The target was a stage 0 sporulation protein A homolog from Bacillota, or possibly one domain of it.

Target sequence: MLELAICDDDIILCNWLEQKLLHYGKANDCQISIEIYYSAEQLLNRLEEESYDMLFLDICLEHENGIDIGTEIRKKNYGKELRITYISTYQEYAMKLFRIHPFDFLVKPIREEELFRVIGELRELLKERKKIFEYTDTKGIHKISYDKILYFYSLGKRVHIVTSEKEYEYRGKLKDVADVTEEYFLLIHKSYLINMEHVEHYEYDNVVMKDKTRLSISKANRKKVRERPLQTEKKRL

Starting minibinder: SLEEELEYVRRMKKIYQRLYARLFEEYVEMLENPEKTDPEEIERTGKILREIAAMIAYLAGRERELEELIRRSQ

Backbone model:
């Protein structure tokens, strides 16, 4: 389910966008929910109570500048992570784009292929968060979403799976886990395999996870740990 | 972080590159059909293209700088 918002006072364009996005959803087996706002006031009031995967925001609103609205949104806690795709013409706003932290920018008249590229990129970003780890023990097959796993560690002949809610364990080797999860998890020590999405920050010889756990980086892995964020970024783009 | 800044710079460079390509198509159309286009609009479009190109060049330089800083911090 993608939850989208559109803020533009051009009713014809809003209807066009809605119809194209719903068509994309049907063609790609993707449920899409769209909320349309014809004014910045309507949008801002709802953003305090509703969350969206992406906002399409027209820069040239009748009574307000969409760049100013986007800047105001960024000042609020709910708006720091909101993905905003701006809609406008080139000549009015090209040089201002760098400062407004867009997800993307669509030029009027909007081409269907450009709109679908933006949605495709959003879907790929969100899809990365739904990978599933499977393991088997004497009780059967177990599944845990990658995005719930903070890190794996090995102790003796067992692999431990640390989540925010609970820790699981099974008989296995951490290297086998590392080989299967290579795109999303990083081996920082022979005993530690971390979820790169749940890192708070990297230090010279430690990784600090979002739960504040500190995990040592072995000497043999320090170069890889420094280089890997760049490599992962390139594969996603 | 440096990695987050690099990701942002790369995304902005792609946005500006796409804007340049789109506006350049329109600019060529204007030049090929001058009877349909106000000469002042042609000049304004050319100026905007140069500004976008300058931004792309700046962002490419920032990208290289950030890549080097990250490499040095290994």
């Amino acid at each position: 389910m993608l939850e989208l918002a559109i803020c533009d006072d051009d009713i014809i364009l809003c209807n066009w966008l809605e119809q194209k996005l719903l068509h994309y959803g049907k063609a790609n087996d993707c449920q899409i929910s769209i909320e349309i706002y014809y004014s910045a006031e309507q949008l801002l009031n709802r953003l305090e109570e509703e969350s969206y995967d992406m906002l399409f925001l027209d820069i040239c609103l009748e009574h307000e500048n969409g760049i100013d609205i986007g800047t105001e949104i960024r000042k609020k806690n709910y708006g720091k992570e909101l993905r905003i795709t701006y809609i406008s013409t080139y000549q009015e706003y090209a040089m201002k784009l760098f400062r407004i932290h867009p997800f993307d920018f669509l030029v009027k008249p909007i081409r269907e292929e450009e709109l679908f590229r933006v949605i495709g990129e959003l879907r790929e970003l969100l899809k990365e968060r739904k990978k599933i780890f499977e393991y088997t023990d004497t009780k059967g097959i177990h599944k845990i979403s990658y995005d719930k796993i903070l890190y794996f560690y090995s102790l003796g002949k067992r692999v431990h799976i640390v989540t925010s809610e609970k820790e699981y364990e099974y008989r296995g080797k951490l290297k086998d886990v590392a080989d299967v999860t290579e795109e999303y998890f990083l081996l920082i020590h022979k005993s530690y395999l971390i979820n790169m999405e749940h890192v708070e920050h990297y230090e010279y010889d430690n990784v600090v996870m979002k739960d504040k756990t500190r995990l040592s980086i072995s000497k043999a892995n320090r170069k890889k740990v420094r280089e890997r964020p760049l490599q992962t970024e390139k594969k996603r783009l | 972080s440096l990695e987050e800044e690099l990701e942002y710079v790369r995304r902005m460079k792609k946005i500006y590159q796409r804007l340049y390509a789109r506006l350049f198509e329109e600019y060529v159309e204007m030049l090929e059909n001058p009877e349909k286009t106000d000469p002042e609009e042609i000049e304004r479009t050319g100026k905007i293209l140069r500004e976008i190109a300058a931004m792309i060049a700046y962002l490419a330089g920032r990208e290289r700088e950030l890549e080097e800083l990250i490499r040095r911090s290994q």

Every structure and binding effect described here was computed rather than measured.

The first step changed Ile15 to Ser in the binder's first helix, and given this mutation, the model expected better binding. The isoleucine had rested against the target's Asp104, whereas serine hydrogen-bonded to it and touched neighboring Phe105. A small hydroxyl probably suited that carboxylate better than a bulky hydrocarbon did. The pose also shifted: the binder's Arg11 gained a hydrogen bond to the backbone of the target's Phe103, while its Arg18 lost a salt bridge to Asp104. Ser15 was carried forward.

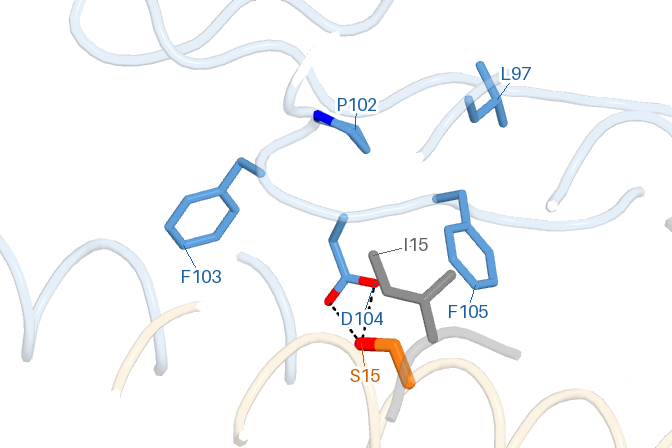
Ile15 to Ser near Asp104 and Phe105, with the old side chain in gray, the new one in orange and target residues in blue. These views use one predicted model apiece and draw its polar contacts as dashes; the discussion ignores those that don't recur across predictions.

Met55 to Glu, in the second helix, was likely a wash. The methionine had packed against the target's Phe98, and the glutamate instead formed a salt bridge with adjacent Arg99. The new charge pair may simply have offset the lost hydrophobic contact. Met55 stayed.

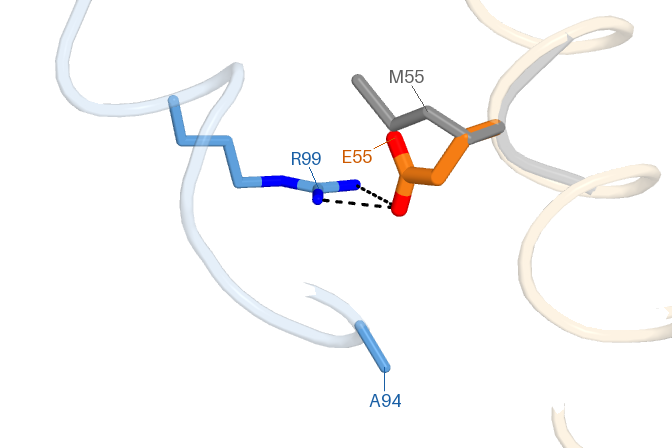
Met55 to Glu near the target's Ala94 and Arg99, with the old binder overlaid on the new pose.

With Tyr8 to Lys, Met12 to Lys and Glu51 to Trp, the predicted association deteriorated sharply, and the model could not place the binder reliably. Tyr8 had covered the target's Phe98, His101 and Pro102, Met12 its Phe98, Pro102 and Phe105, and Glu51 had touched its Met95. Putting positive charges on that largely hydrophobic patch was a plausible cause, though the tryptophan could also have contributed.

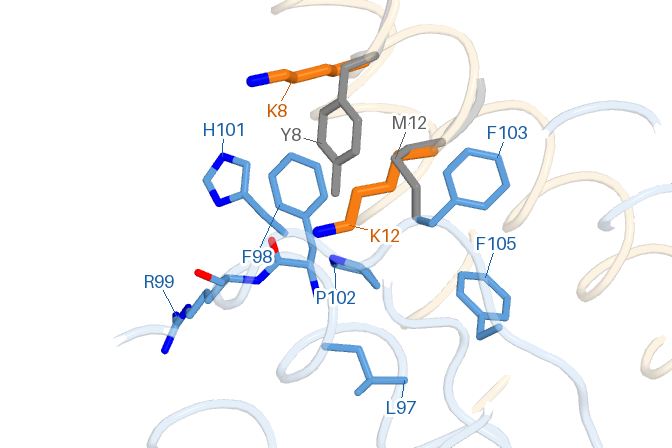
Tyr8 to Lys and Met12 to Lys near the target's Phe98, His101, Pro102 and Phe105, with the variant overlaid on the earlier pose.

The binder with Arg11 to Lys, Leu23 to Phe and Ile52 to Leu roughly matched the best design so far in predicted binding. Lys11 preserved the arginine's packing and backbone hydrogen bond at the target's Phe103, and added salt bridges to Asp104 and Glu121. Phe23 reached the target's Tyr90, while position 52 made no lasting contact as either residue. The extra contacts brought no clear gain, and the mutations were set aside.

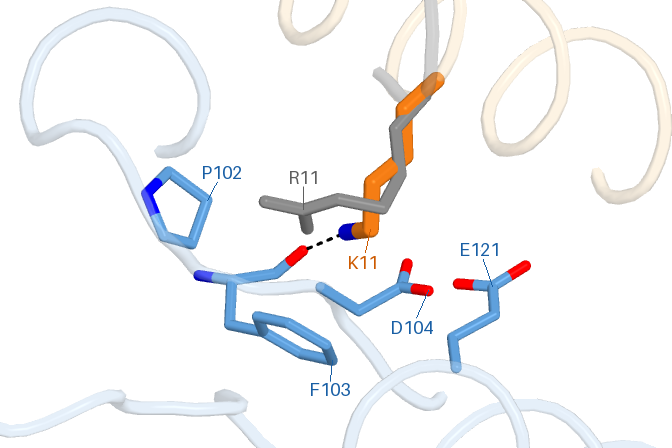
Arg11 to Lys beside the target's Phe103, Asp104 and Glu121.

The next variant carried Ile48 to Leu, which was predicted to be neutral for binding. Both side chains lay against the target's Gln91, so this second-helix position appeared indifferent to where the chain branched. Ile48 remained.

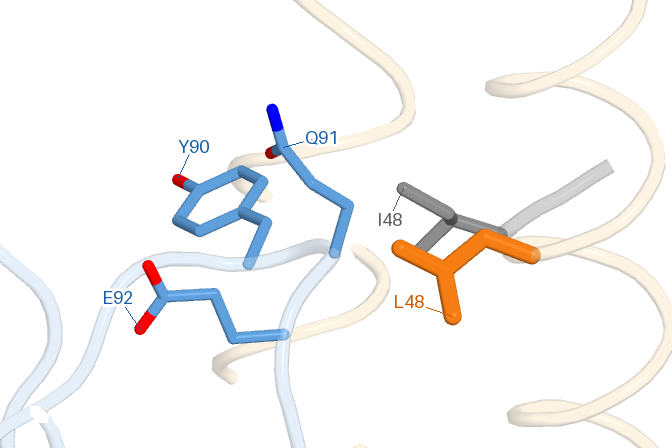
Ile48 to Leu beside the target's Gln91.

For Arg11 to His, the computed verdict was that binding held steady. Histidine kept the hydrogen bond to the backbone of the target's Phe103 but no longer packed against that residue. This suggested that the hydrogen bond mattered more than the length of the side chain. Arg11 was retained.

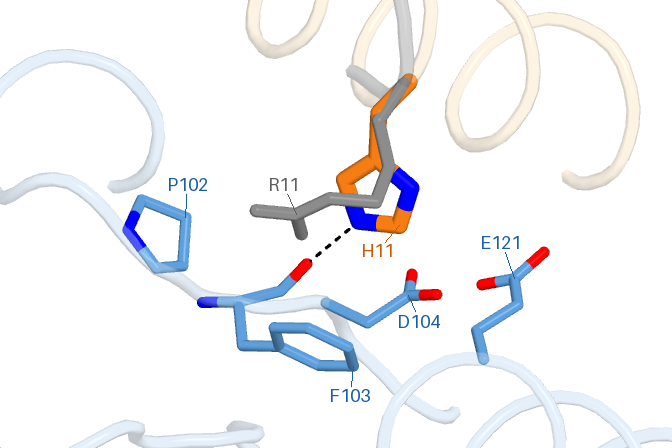
Arg11 to His near the target's Phe103 and Asp104.

Given Tyr8 to Thr, Arg22 to Lys and Met55 to Tyr, the model expected much weaker binding and found no trustworthy arrangement of the complex. Threonine lacked the ring that had covered the target's Phe98, His101 and Pro102. Arg22 had hydrogen-bonded to the backbone of the target's Val107 and Pro109 while pairing with Glu114, a network that lysine would struggle to reproduce. Tyr55 also brought more bulk to a position beside Phe98, and the blame could not be divided among them.

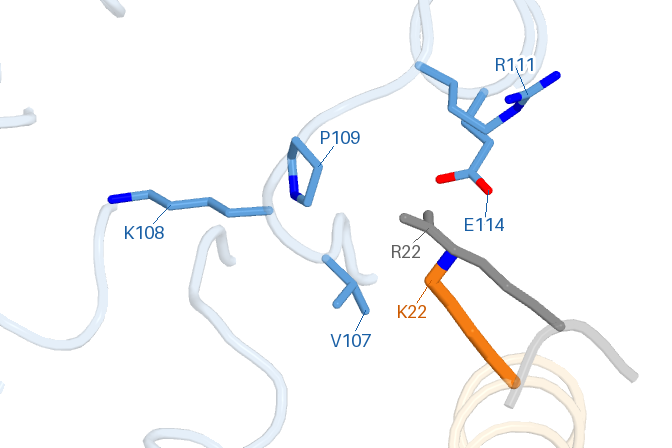
Arg22 to Lys near the target's Val107, Pro109, Arg111 and Glu114.

Combining Tyr8 to Phe, Tyr58 to Glu and Leu59 to Ala was likely an improvement. Phe8 gave up the tyrosine's hydrogen bond to the backbone of the target's Pro102 but still packed against Phe98, His101 and Pro102. Glu58 only grazed Phe98, where the tyrosine had packed, and Ala59 stayed in contact despite its smaller size. The binder's Glu5 also gained a hydrogen bond to His101, and its Tyr16 reached the target's Met95. Less crowding around Phe98 may have let the helices settle, although no mutation could be credited alone. All three entered the best design so far.

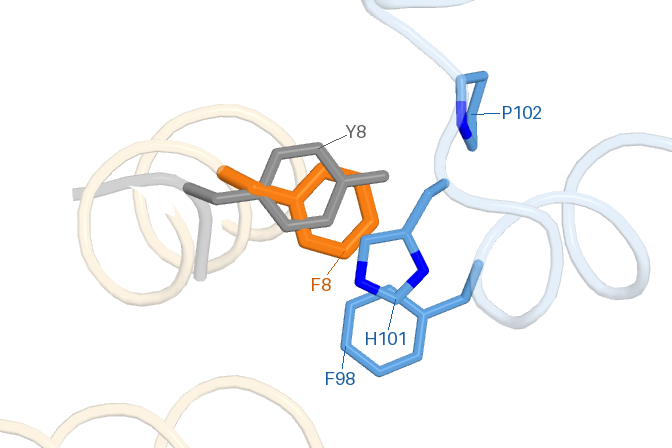
Tyr8 to Phe beside the target's Phe98, His101 and Pro102.

With Phe8 to Asn, Val9 to Tyr and Ile52 to Trp, the modelled association became far weaker. Asn8 left the target's Phe98 and merely brushed the loop from His101 to Phe103. Tyr9 packed on Phe98, which the valine had hardly reached, and position 52 moved from the target's Met95 to its Tyr90, Phe105 and Val107. Meanwhile the binder's Tyr16 lost its packing on Ala94 and Met95. The new aromatic contacts apparently could not make up for the disturbed original ones.

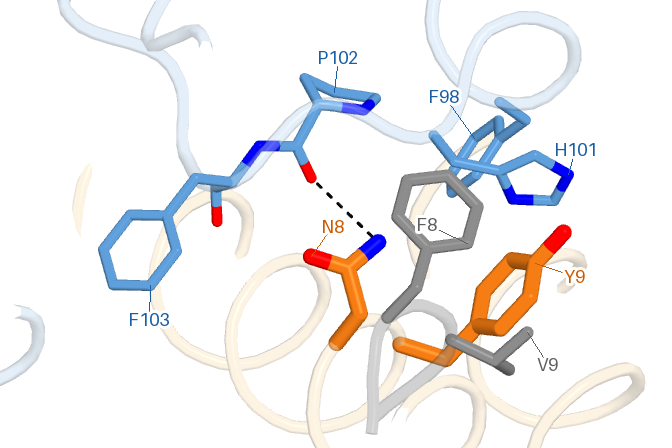
Phe8 to Asn and Val9 to Tyr near the target's Phe98, His101, Pro102 and Phe103.

The binder with Lys14 to Arg was predicted to perform about as well as the best design so far. The lysine had made no consistent contact, and the arginine only skimmed the target's Glu121, probably too lightly to matter. Lys14 was left in place.

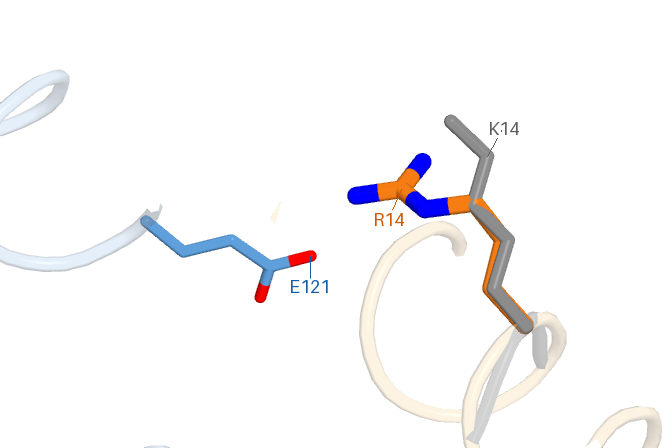
Lys14 to Arg near the target's Glu121.

Another variant combined Phe8 to Asn, Arg11 to Leu and Ser15 to Met, and was predicted to be strongly destabilizing for binding. No dependable complex emerged. Besides removing the ring at position 8, it eliminated the side chains that had hydrogen-bonded to the target's Phe103 backbone and Asp104. Any of these losses could have loosened the first helix.

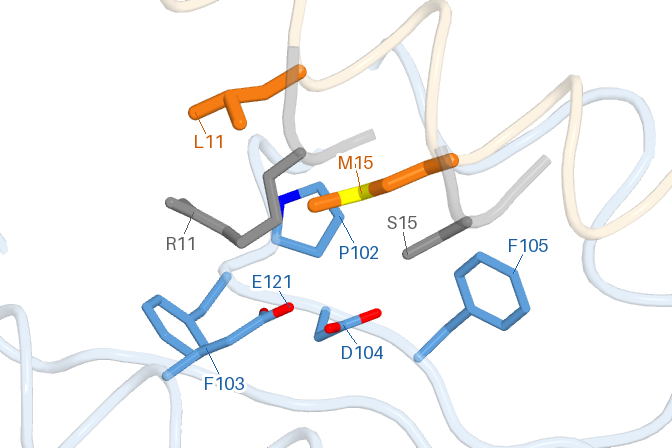
Arg11 to Leu and Ser15 to Met near the target's Phe103, Asp104 and Phe105.

For Phe8 to Ala, Arg11 to Gly and Leu19 to Lys, the computed verdict was much poorer binding, again without a reliable placement. Alanine and glycine left little to grip the target's loop from His101 to Phe103, and glycine also tends to weaken helices. Leu19 had nestled against the target's Gln91, Phe105 and Val107, a mostly hydrophobic spot that seemed ill suited to lysine.

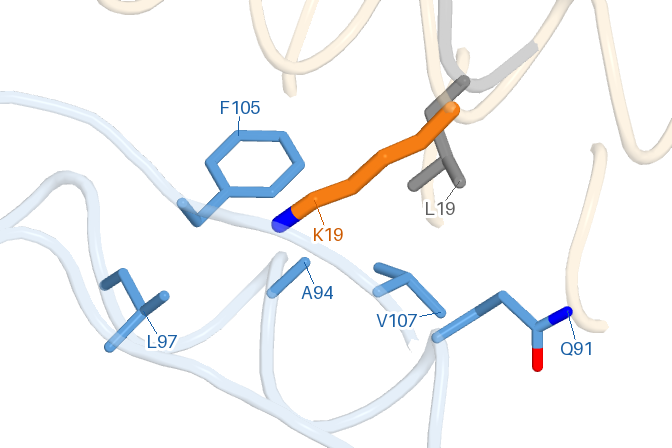
Leu19 to Lys near the target's Gln91, Phe105 and Val107, with the variant overlaid on the earlier pose.

Given Glu5 to Leu, Glu7 to Arg and Arg11 to Ser, the model expected greatly diminished binding. Leu5 lost the glutamate's hold on the target's His101, and Ser11 scarcely reached Phe103, giving up the backbone hydrogen bond. Position 7 only traded a faint contact with the target's Leu125 for one with Glu128. The binder's Phe8 also came away from Phe98, and its Tyr16 from Ala94, suggesting that the polar contacts had helped seat the aromatic ones.

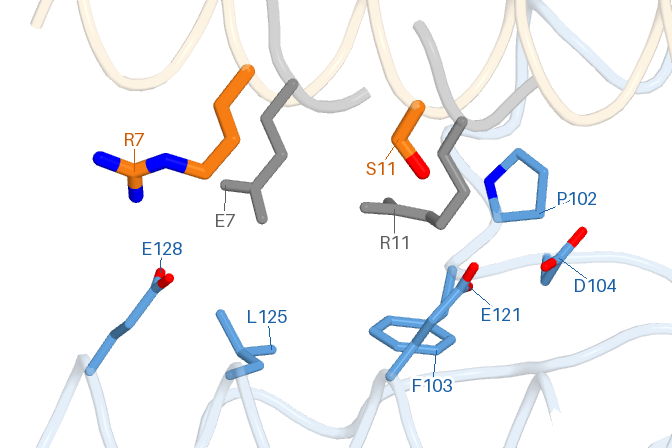
Glu7 to Arg and Arg11 to Ser near the target's Phe103, Glu121, Leu125 and Glu128.

Glu4 to Asp, Lys14 to Arg and Leu23 to Thr together were likely an improvement. Positions 4 and 14 had lacked stable contacts, but now Asp4 formed a salt bridge with the target's Lys143, and Arg14 with its Glu121. Thr23, like the leucine, only brushed the target's Gln91, and the binder's Glu25 gained a salt bridge to Arg111. These charge pairs plausibly helped, but since Arg14 alone had made little difference, the gain appeared to need at least one of the other mutations. The whole set was carried forward.

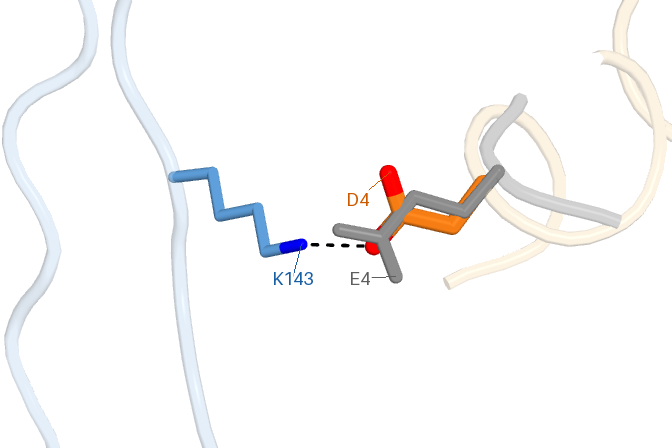
Glu4 to Asp beside the target's Lys143.

With Ser15 to Ile, which restored the starting residue, the predicted association deteriorated. Isoleucine again pressed against the target's Asp104, losing the serine's hydrogen bond and its contact with Phe105. The binder's Arg18 regained its salt bridge to Asp104, but its Glu5 left His101 and its Phe8 left Pro102. This single mutation supported the reading of the first step, and Ser15 stayed.

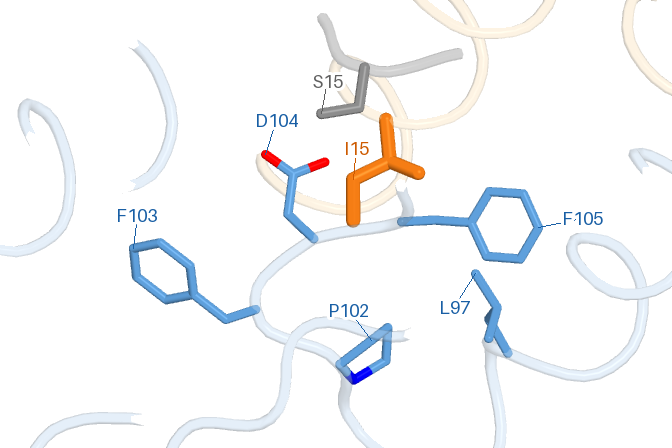
Ser15 to Ile near the target's Pro102, Asp104 and Phe105.

The best design overall carried Glu4 to Asp, Tyr8 to Phe, Lys14 to Arg, Ile15 to Ser, Leu23 to Thr, Tyr58 to Glu and Leu59 to Ala. It was predicted to bind far better than the starting design, with a confidently modelled interface.

Final sequence: SLEDELEFVRRMKRSYQRLYARTFEEYVEMLENPEKTDPEEIERTGKILREIAAMIAEAAGRERELEELIRRSQ

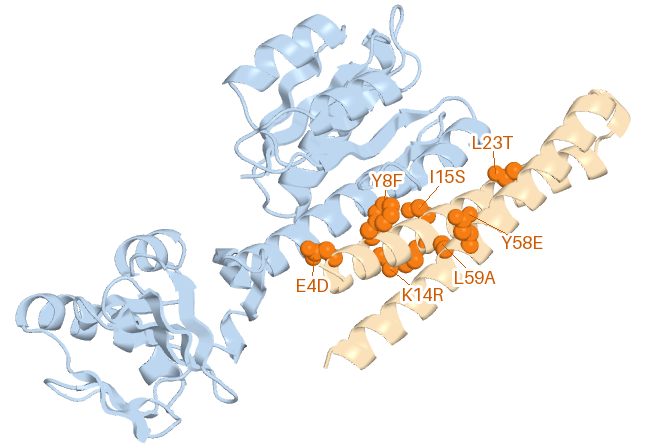
The final complex, with the target in pale blue, the binder in pale orange and side chains that differ from the start as orange spheres.

The predictions favored a binder whose first helix covered the target's hydrophobic surface around Phe98, Pro102, Phe105 and Val107, using an aromatic ring at position 8 together with Met12, Tyr16 and Leu19. Beside these, they favored a small hydroxyl at position 15 for the target's Asp104, and a long or ring-shaped hydrogen-bond donor at position 11 (Arg, Lys or His) for its Phe103 backbone.

Around the rim, the best model paired the binder's Asp4 with the target's Lys143, Glu5 with His101, Arg14 with Glu121, Arg22 with Glu114, and Glu58 with Arg99, though extra salt bridges did not always help. The second helix accepted Leu48, Glu55 and, in combination, Glu58 and Ala59.

The clearest single thing to avoid was isoleucine at position 15. The predictions also disfavored every variant that lost the ring at position 8, placed lysine at 12 or 19, or put Leu, Gly or Ser at 11, although each of those mutations was tried only alongside others.